Researcher: The target is a PaaX-like transcriptional repressor protein with a central Cas2-like domain, from a Candidatus Saccharibacteria bacterium. Its site is mostly helical, and the binder is a 74-residue minibinder.

Target, possibly a single domain: MNGKSSDDEKSKQSATILILKALVPYTSQNLKLAYNPSEFFDELERTSGYSRRTLIQTFARAKKQRLINMDPSPALTTKGRQQVQPYIARRLRDGGELMVIFDIPQAFTVQRRRFRELLRYLGFEQVQRSVWISPNDHTNVVNEAISELKLDEWVQVYEAARIK

Starting binder: MTEEEEEKIKKKSLEDMGKFFKKMFNGKATDKEYDEMLKEMEEIAEKMKGTEYGKKIAKSKEFVKEYREEEKKQ

The predicted pose of the binder on its target:
């Protein structure tokens, strides 16, 4: 699935992404879901064109897919933050690029595949076999994935500017 | 009803709803828990009828009913 910011598309954004975006700022929306969910879904229905029934069903699916955790309080999981990231990412300033360089051993082939899949989903351009770049700021999501996959020893992340 | 009595009802109901919604969204609310929460909401909505809080609780009650029905269709 190719991730895009909703600001860059004219087509209707998926109900899943709308719900995940509502939970990105760990703010009053999380409190509404915890204590006044009627208002949470009313607001989404008013602003999206999806029915409340559809939004409730989509929310249930997002929980089953482990994109949202309700314990101890409503929040995106790591997987949820990854899935919404292409739709909320901002461009790095001053023409900077996020560069990810790795040399992951064969013993960690599964983790390497999952990490590469994440980079592709986030829209990184592969410029060499193990060097990927993005003009967008995916720093937090990438670093979180490195830690979760226990790849810290073999993955390097730089903010860089192309000189040549 | 006094302002102090209203605030006690609001505080207790927010605590009860928060606990209930956590169970409800995790699929762990029993039929008894649904019935008890809906009864509490009905009582508060009637006792505080016409107030902004009473209107909020009436809407929350209707949401809980709707959510319960959608959960059954899964």
């Amino acid at each position: 699935m190719n991730g895009k910011s909703s600001d860059d598309e004219k087509s209707k954004q998926s109900a899943t992404i709308l719900i995940l975006k509502a939970l990105v700022p760990y703010t009053s929306q999380n409190l509404k879901l915890a204590y006044n969910p009627s208002e949470f879904f009313d607001e989404l229905e008013r602003t999206s064109g999806y029915s409340r029934r559809t939004l409730i069903q989509t929310f249930a699916r997002a929980k089953k897919q482990r994109l949202i955790n309700m314990d101890p309080s409503p929040a995106l999981t790591t997987k949820g933050r990854q899935q919404v990231q292409p739709y909320i990412a901002r461009r790095l300033r001053d023409g900077g690029e996020l560069m990810v360089i790795f040399d992951i051993p064969q013993a960690f082939t599964v983790q390497r595949r999952r990490f590469r899949e994440l980079l592709r989903y986030l829209g990184f351009e592969q410029v060499q076999r193990s060097v990927w770049i993005s003009p967008n700021d995916h720093t937090n999501v990438v670093n979180e994935a490195i830690s979760e996959l226990k790849l810290d020893e073999w993955v390097q992340v730089y903010e860089a500017a192309r000189i040549k | 009803m006094t302002e102090e009595e209203e605030e006690k009802i609001k505080k207790k109901s927010l605590e009860d709803m928060g606990k209930f919604f956590k169970k409800m969204f995790n699929g762990k609310a029993t039929d008894k828990e649904y019935d008890e929460m809906l009864k509490e909401m009905e009582e508060i909505a009637e006792k505080m009828k016409g107030t902004e809080y009473g209107k909020k609780i009436a809407k929350s009650k209707e949401f809980v009913k709707e959510y319960r029905e959608e959960e059954k269709k899964q």

Modeller: The target offers a hydrophobic patch, including P37, F41, I56 and F59, bordered by basic R52, R53 and K63. Binder helices 1 and 3 cover it. The structures and binding effects are all computed, so they are plausible estimates rather than measurements.

Researcher: What does E66P do in helix 3?

Modeller: Predicted binding is much weaker. Binder E66 forms a salt bridge with target R52 and rests against I56, while the variant has no reliable placement. Proline removes the charge and probably distorts the helix.

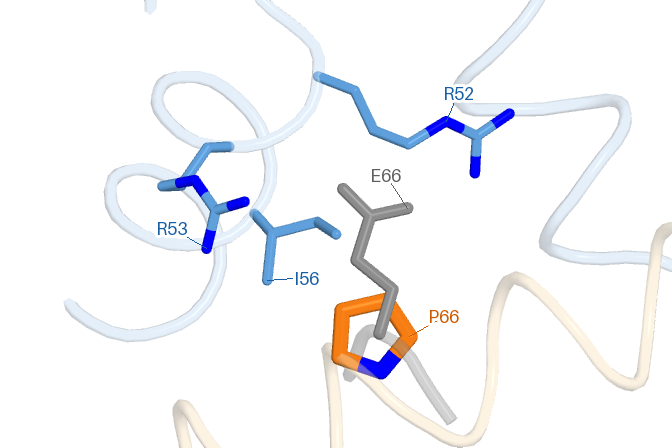
E66P near target R52, R53 and I56, with the old side chain gray, the new one orange and target residues blue. Each close-up shows one of several predicted models, with close polar atoms joined by dashes; some don't hold up in repeat predictions, and the text doesn't count them.

Researcher: And F21L in helix 1 with F63M in helix 3?

Modeller: Predicted binding is greatly reduced, leaving the pose uncertain. Binder F21 normally meets target Y35 and P37, and binder F63 covers target P37, S38, F41 and I56. Losing either ring could be responsible.

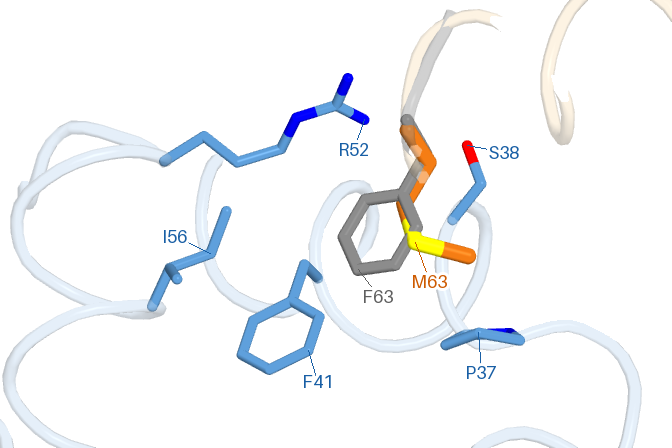
F63M overlaid on the parent pose, with target P37, S38, F41, R52 and I56.

Researcher: What about F63Y with E66Q?

Modeller: This design has far weaker predicted binding and no dependable pose. It brings a hydroxyl to a largely nonpolar contact and neutralizes the partner of target R52, and either might hurt.

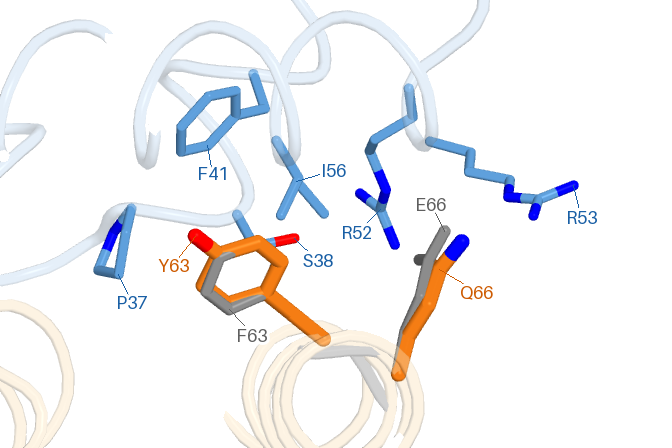
F63Y and E66Q overlaid on the parent pose, with target P37, S38, F41, R52, R53 and I56.

Researcher: How does S60A in helix 3 fare?

Modeller: Predicted binding is weaker. Serine grazes target N36 and S38, alanine only S38, while binder F63 gains contact with target R52. These small shifts do not clearly explain the loss.

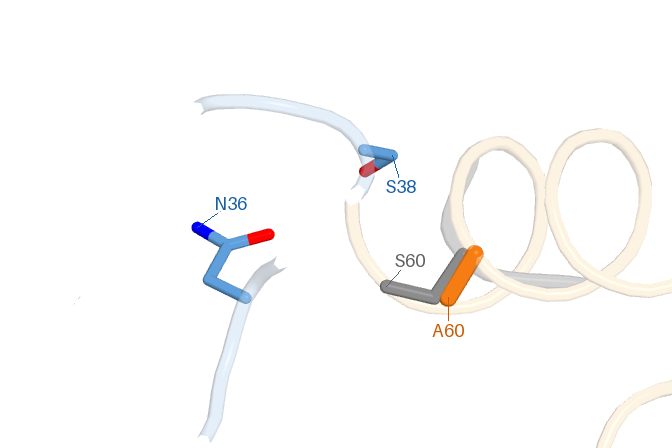
S60A beside target N36 and S38.

Researcher: Suppose F25I in helix 1 accompanies F63Y?

Modeller: Predicted binding is sharply reduced, with no trustworthy pose. Binder F25 nestles among target L33, P37, F41, F59 and M70, with a backbone hydrogen bond to K63. Isoleucine may fill that space poorly, but F63Y could also account for the result.

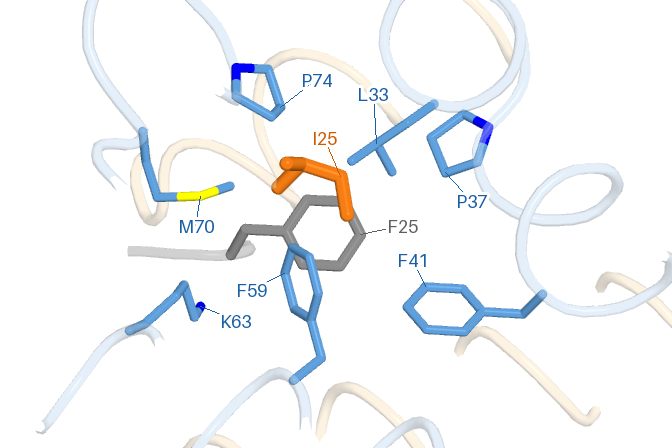
F25I among target L33, P37, F41, F59, K63, M70 and P74.

Researcher: What happens with F21Y?

Modeller: Predicted binding is stronger, and this becomes the parent sequence. Tyrosine keeps the packing against target Y35 and P37. Elsewhere, binder L14 reaches target Y35, binder K59 gains a backbone hydrogen bond to target S38, and binder F63 meets target R52. The hydroxyl has no evident partner, so the benefit may come from subtly different seating.

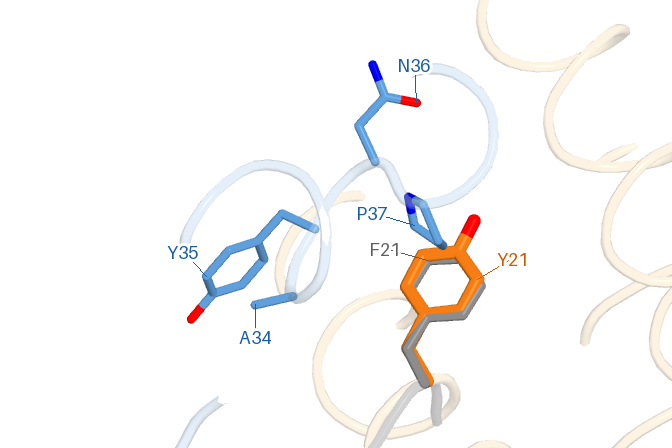
F21Y beside target A34, Y35, N36 and P37.

Researcher: And Y21V at the same position?

Modeller: That makes predicted binding much weaker. Valine still touches target P37 but loses Y35, and the new contacts of binder K59 and F63 disappear. An aromatic ring seems better able to span both target residues.

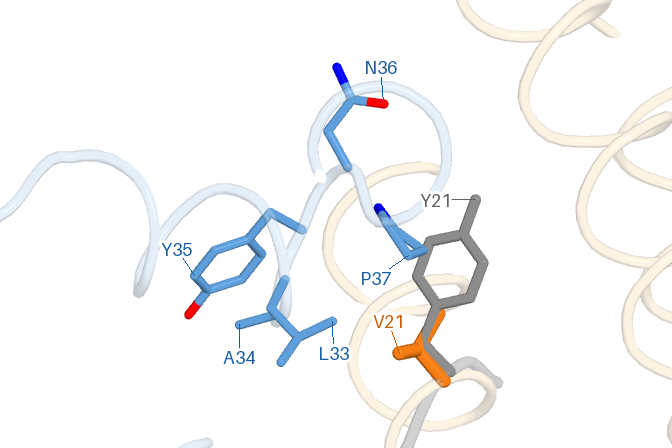
Y21V beside target L33, A34, Y35, N36 and P37.

Researcher: How about F25Y together with Y67R in helix 3?

Modeller: Predicted binding is greatly reduced, and the binder cannot be placed reliably. Binder Y67 ordinarily lies against target I56 and hydrogen-bonds to K63. Arginine may be repelled by this basic region, or the hydroxyl at binder position 25 may suit its hydrophobic surroundings poorly.

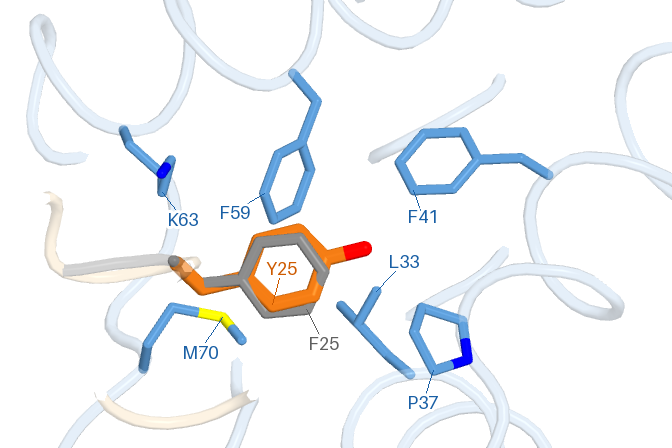
F25Y overlaid on the parent pose, with target L33, P37, F41, F59, K63 and M70.

Researcher: What follows from E66R plus Q74L at the binder's C-terminus?

Modeller: The pair weakens predicted binding. Leucine packs against target Q57 and A60, which glutamine only brushes, and binder N26 replaces Y67 in hydrogen-bonding to target K63. However, the salt bridge to target R52 goes, as do binder K59's bond to target S38 and binder F63's contact with R52. The charge reversal plausibly outweighs any gains.

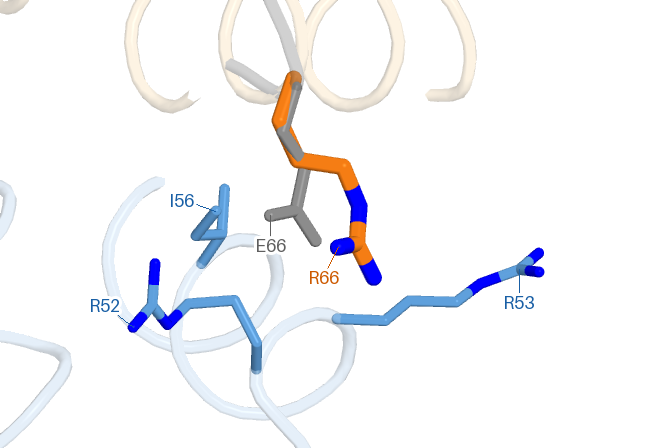
E66R near target R52, R53 and I56.

Researcher: And E66D?

Modeller: Predicted binding is essentially unchanged, so the parent sequence stays. Aspartate keeps the salt bridge to target R52 without glutamate's packing against R52 and I56, and binder L14 leaves target Y35. Charge appears to matter more than length here.

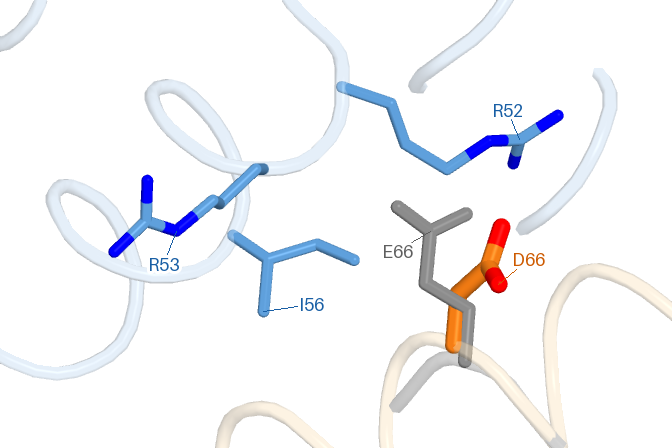
E66D near target R52, R53 and I56.

Researcher: What does L14A do in helix 1?

Modeller: It leaves predicted binding about the same. Alanine loses leucine's contact with target Y35, while binder Q74 picks up target A60. The leucine contact looks dispensable, though the substitution is not kept.

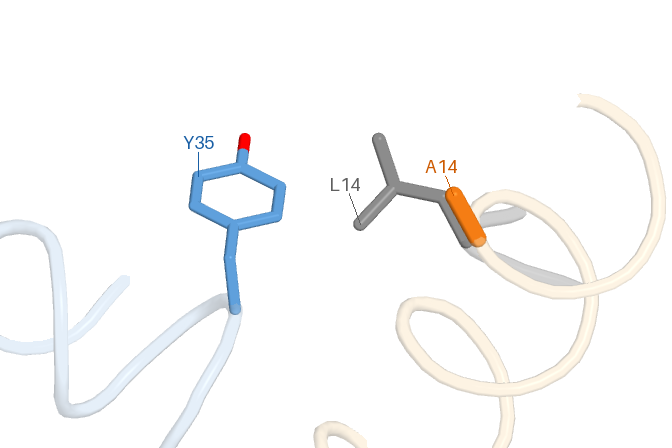
L14A beside target Y35.

Researcher: How does F63Y fare with K73I, near the end of helix 3?

Modeller: Predicted binding is far weaker, with no convincing pose, despite removal of a positive charge near target R53. Every design containing F63Y shares this outcome, suggesting that the hydroxyl fits poorly around target P37 and F41, although none isolates it.

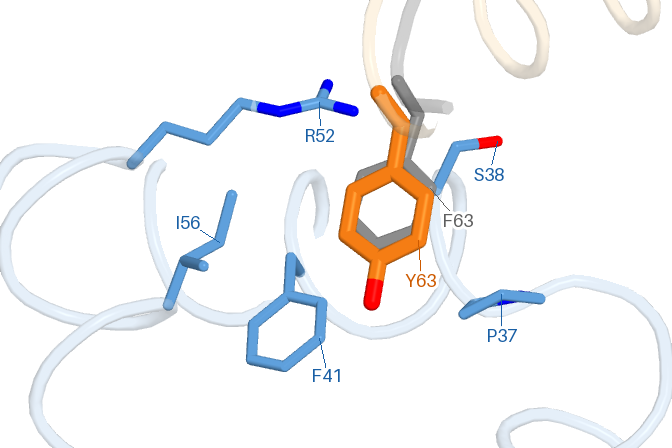
F63Y among target P37, S38, F41, R52 and I56.

Researcher: What about I9L in helix 1?

Modeller: There is little change in predicted binding, and I9 stays. Neither side chain makes lasting contact with the target. Binder L14 again slips off target Y35 without apparent cost.

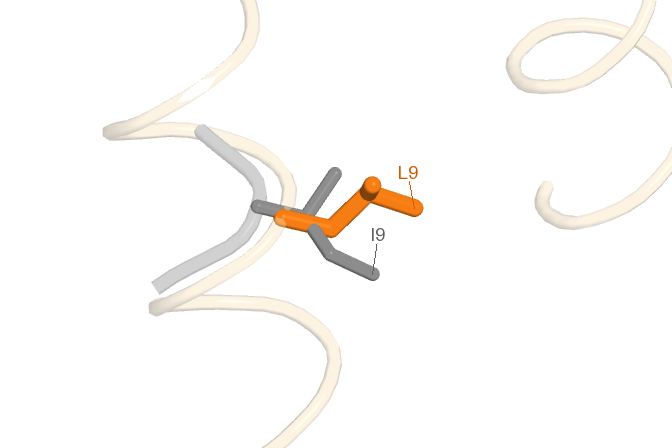
I9L, with no target residue close enough to draw.

Researcher: And G18S in helix 1 with E66Y?

Modeller: Together they greatly reduce predicted binding. Serine presses against target Y35, where glycine only skims A34 and Y35. Tyrosine retains target I56 but loses the R52 salt bridge. Binder K59 also loses its bond to target S38, and binder E70 lets go of target I56 and Q57. Either the missing charge or crowding by serine could be the cause.

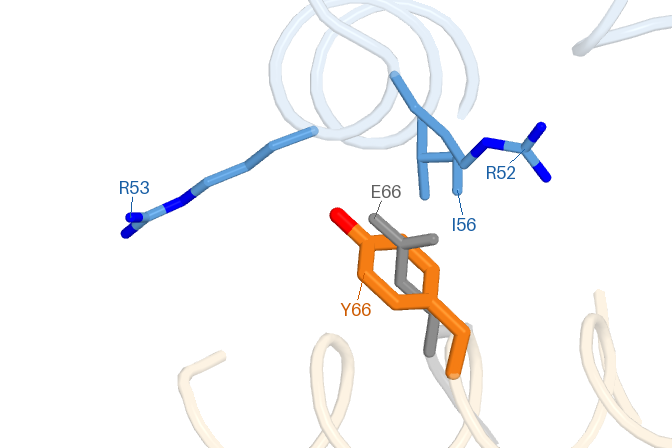
E66Y near target R52, R53 and I56.

Researcher: What is the effect of E70Y in helix 3?

Modeller: Predicted binding holds roughly steady, and E70 is retained. Glutamate lies against target R53 and I56 and hydrogen-bonds to Q57, whereas tyrosine packs against I56, Q57 and A60. The new packing may offset the lost bond.

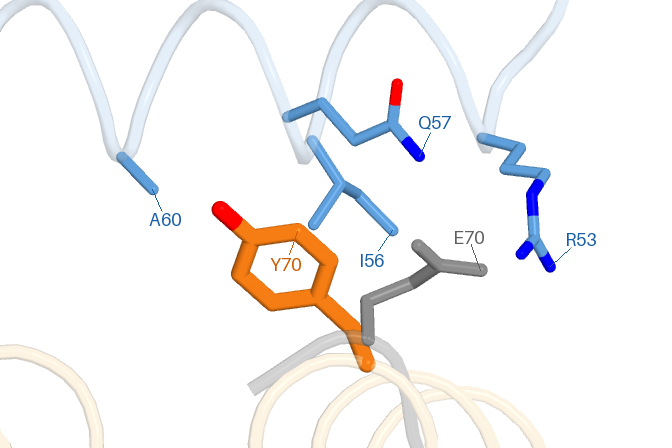
E70Y beside target R53, I56, Q57 and A60.

Researcher: And F63S?

Modeller: Predicted binding is much weaker, and no reliable complex emerges. Small, polar serine presumably cannot replace a ring covering target P37, S38, F41, R52 and I56. This single substitution points directly to binder F63 as an anchor.

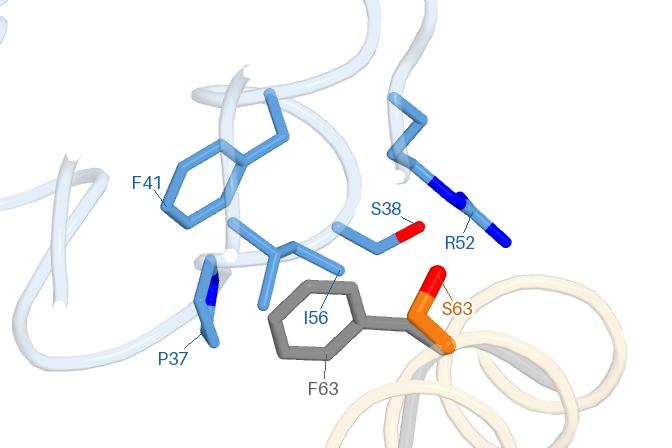
F63S among target P37, S38, F41, R52 and I56.

Researcher: How does K56Q in helix 3 compare?

Modeller: Predicted binding is about unchanged, and the parent sequence stands. Both side chains rest against target N36, so that contact seems not to need a charge. Binder L14 loses touch with target Y35.

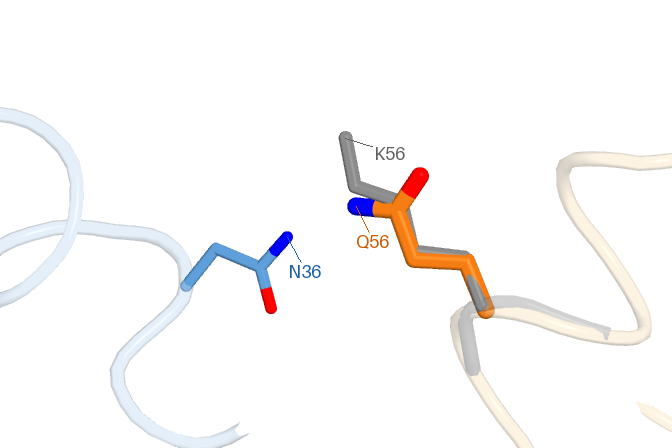
K56Q beside target N36.

Researcher: What about Y67W with E71M, both in helix 3?

Modeller: Predicted binding is improved, and both substitutions are kept. Tryptophan gives up tyrosine's hydrogen bond to target K63 but extends its packing from I56 to F41, F59 and A60. Methionine also reaches target A60, where glutamate has no stable contact. Binder N26 gains a hydrogen bond to target K63, and binder E70 and Q74 gain them to target Q57. Binder F25 and K59 lose their backbone bonds, and F63 leaves target R52. Fuller hydrophobic coverage probably explains the gain, but neither substitution can be credited alone.

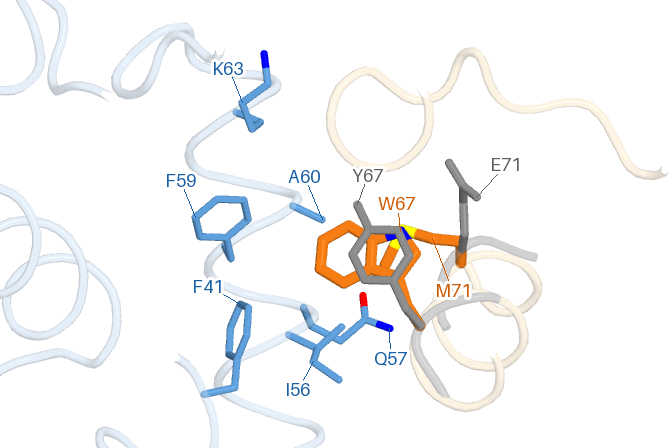
Y67W and E71M beside target F41, I56, Q57, F59, A60 and K63.

Researcher: Which design is best overall?

Modeller: The one carrying F21Y, Y67W and E71M, which has stronger predicted binding than the start: MTEEEEEKIKKKSLEDMGKFYKKMFNGKATDKEYDEMLKEMEEIAEKMKGTEYGKKIAKSKEFVKEWREEMKKQ

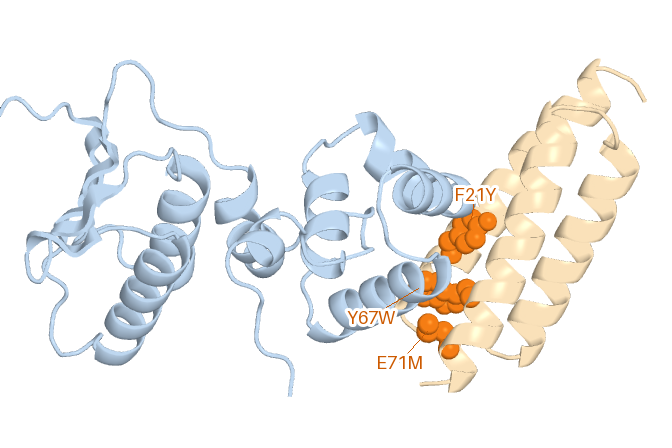
The whole final complex, with the target pale blue, the binder pale orange and side chains that differ from the start as orange spheres.

Researcher: So what does this target want from a binder?

Modeller: The predictions favor aromatic side chains over its hydrophobic patch. On the binder, that means phenylalanine at 63, tyrosine at 21 and probably phenylalanine at 25, which is never changed alone. Tryptophan at 67 paired with methionine at 71 extends the coverage toward target A60.

At the rim, they favor an acidic residue at binder position 66, either glutamate or aspartate, facing target R52. Binder K22 forms a salt bridge with target D71, but its importance is untested. Binder positions 9, 14, 56 and 70 tolerate the substitutions tried.

The predictions argue against valine at 21, alanine at 60, serine at 63 and proline at 66. With less certainty, because the evidence comes from paired substitutions, they also argue against adding a hydroxyl to the ring at 25 or 63, or otherwise giving up the negative charge at 66.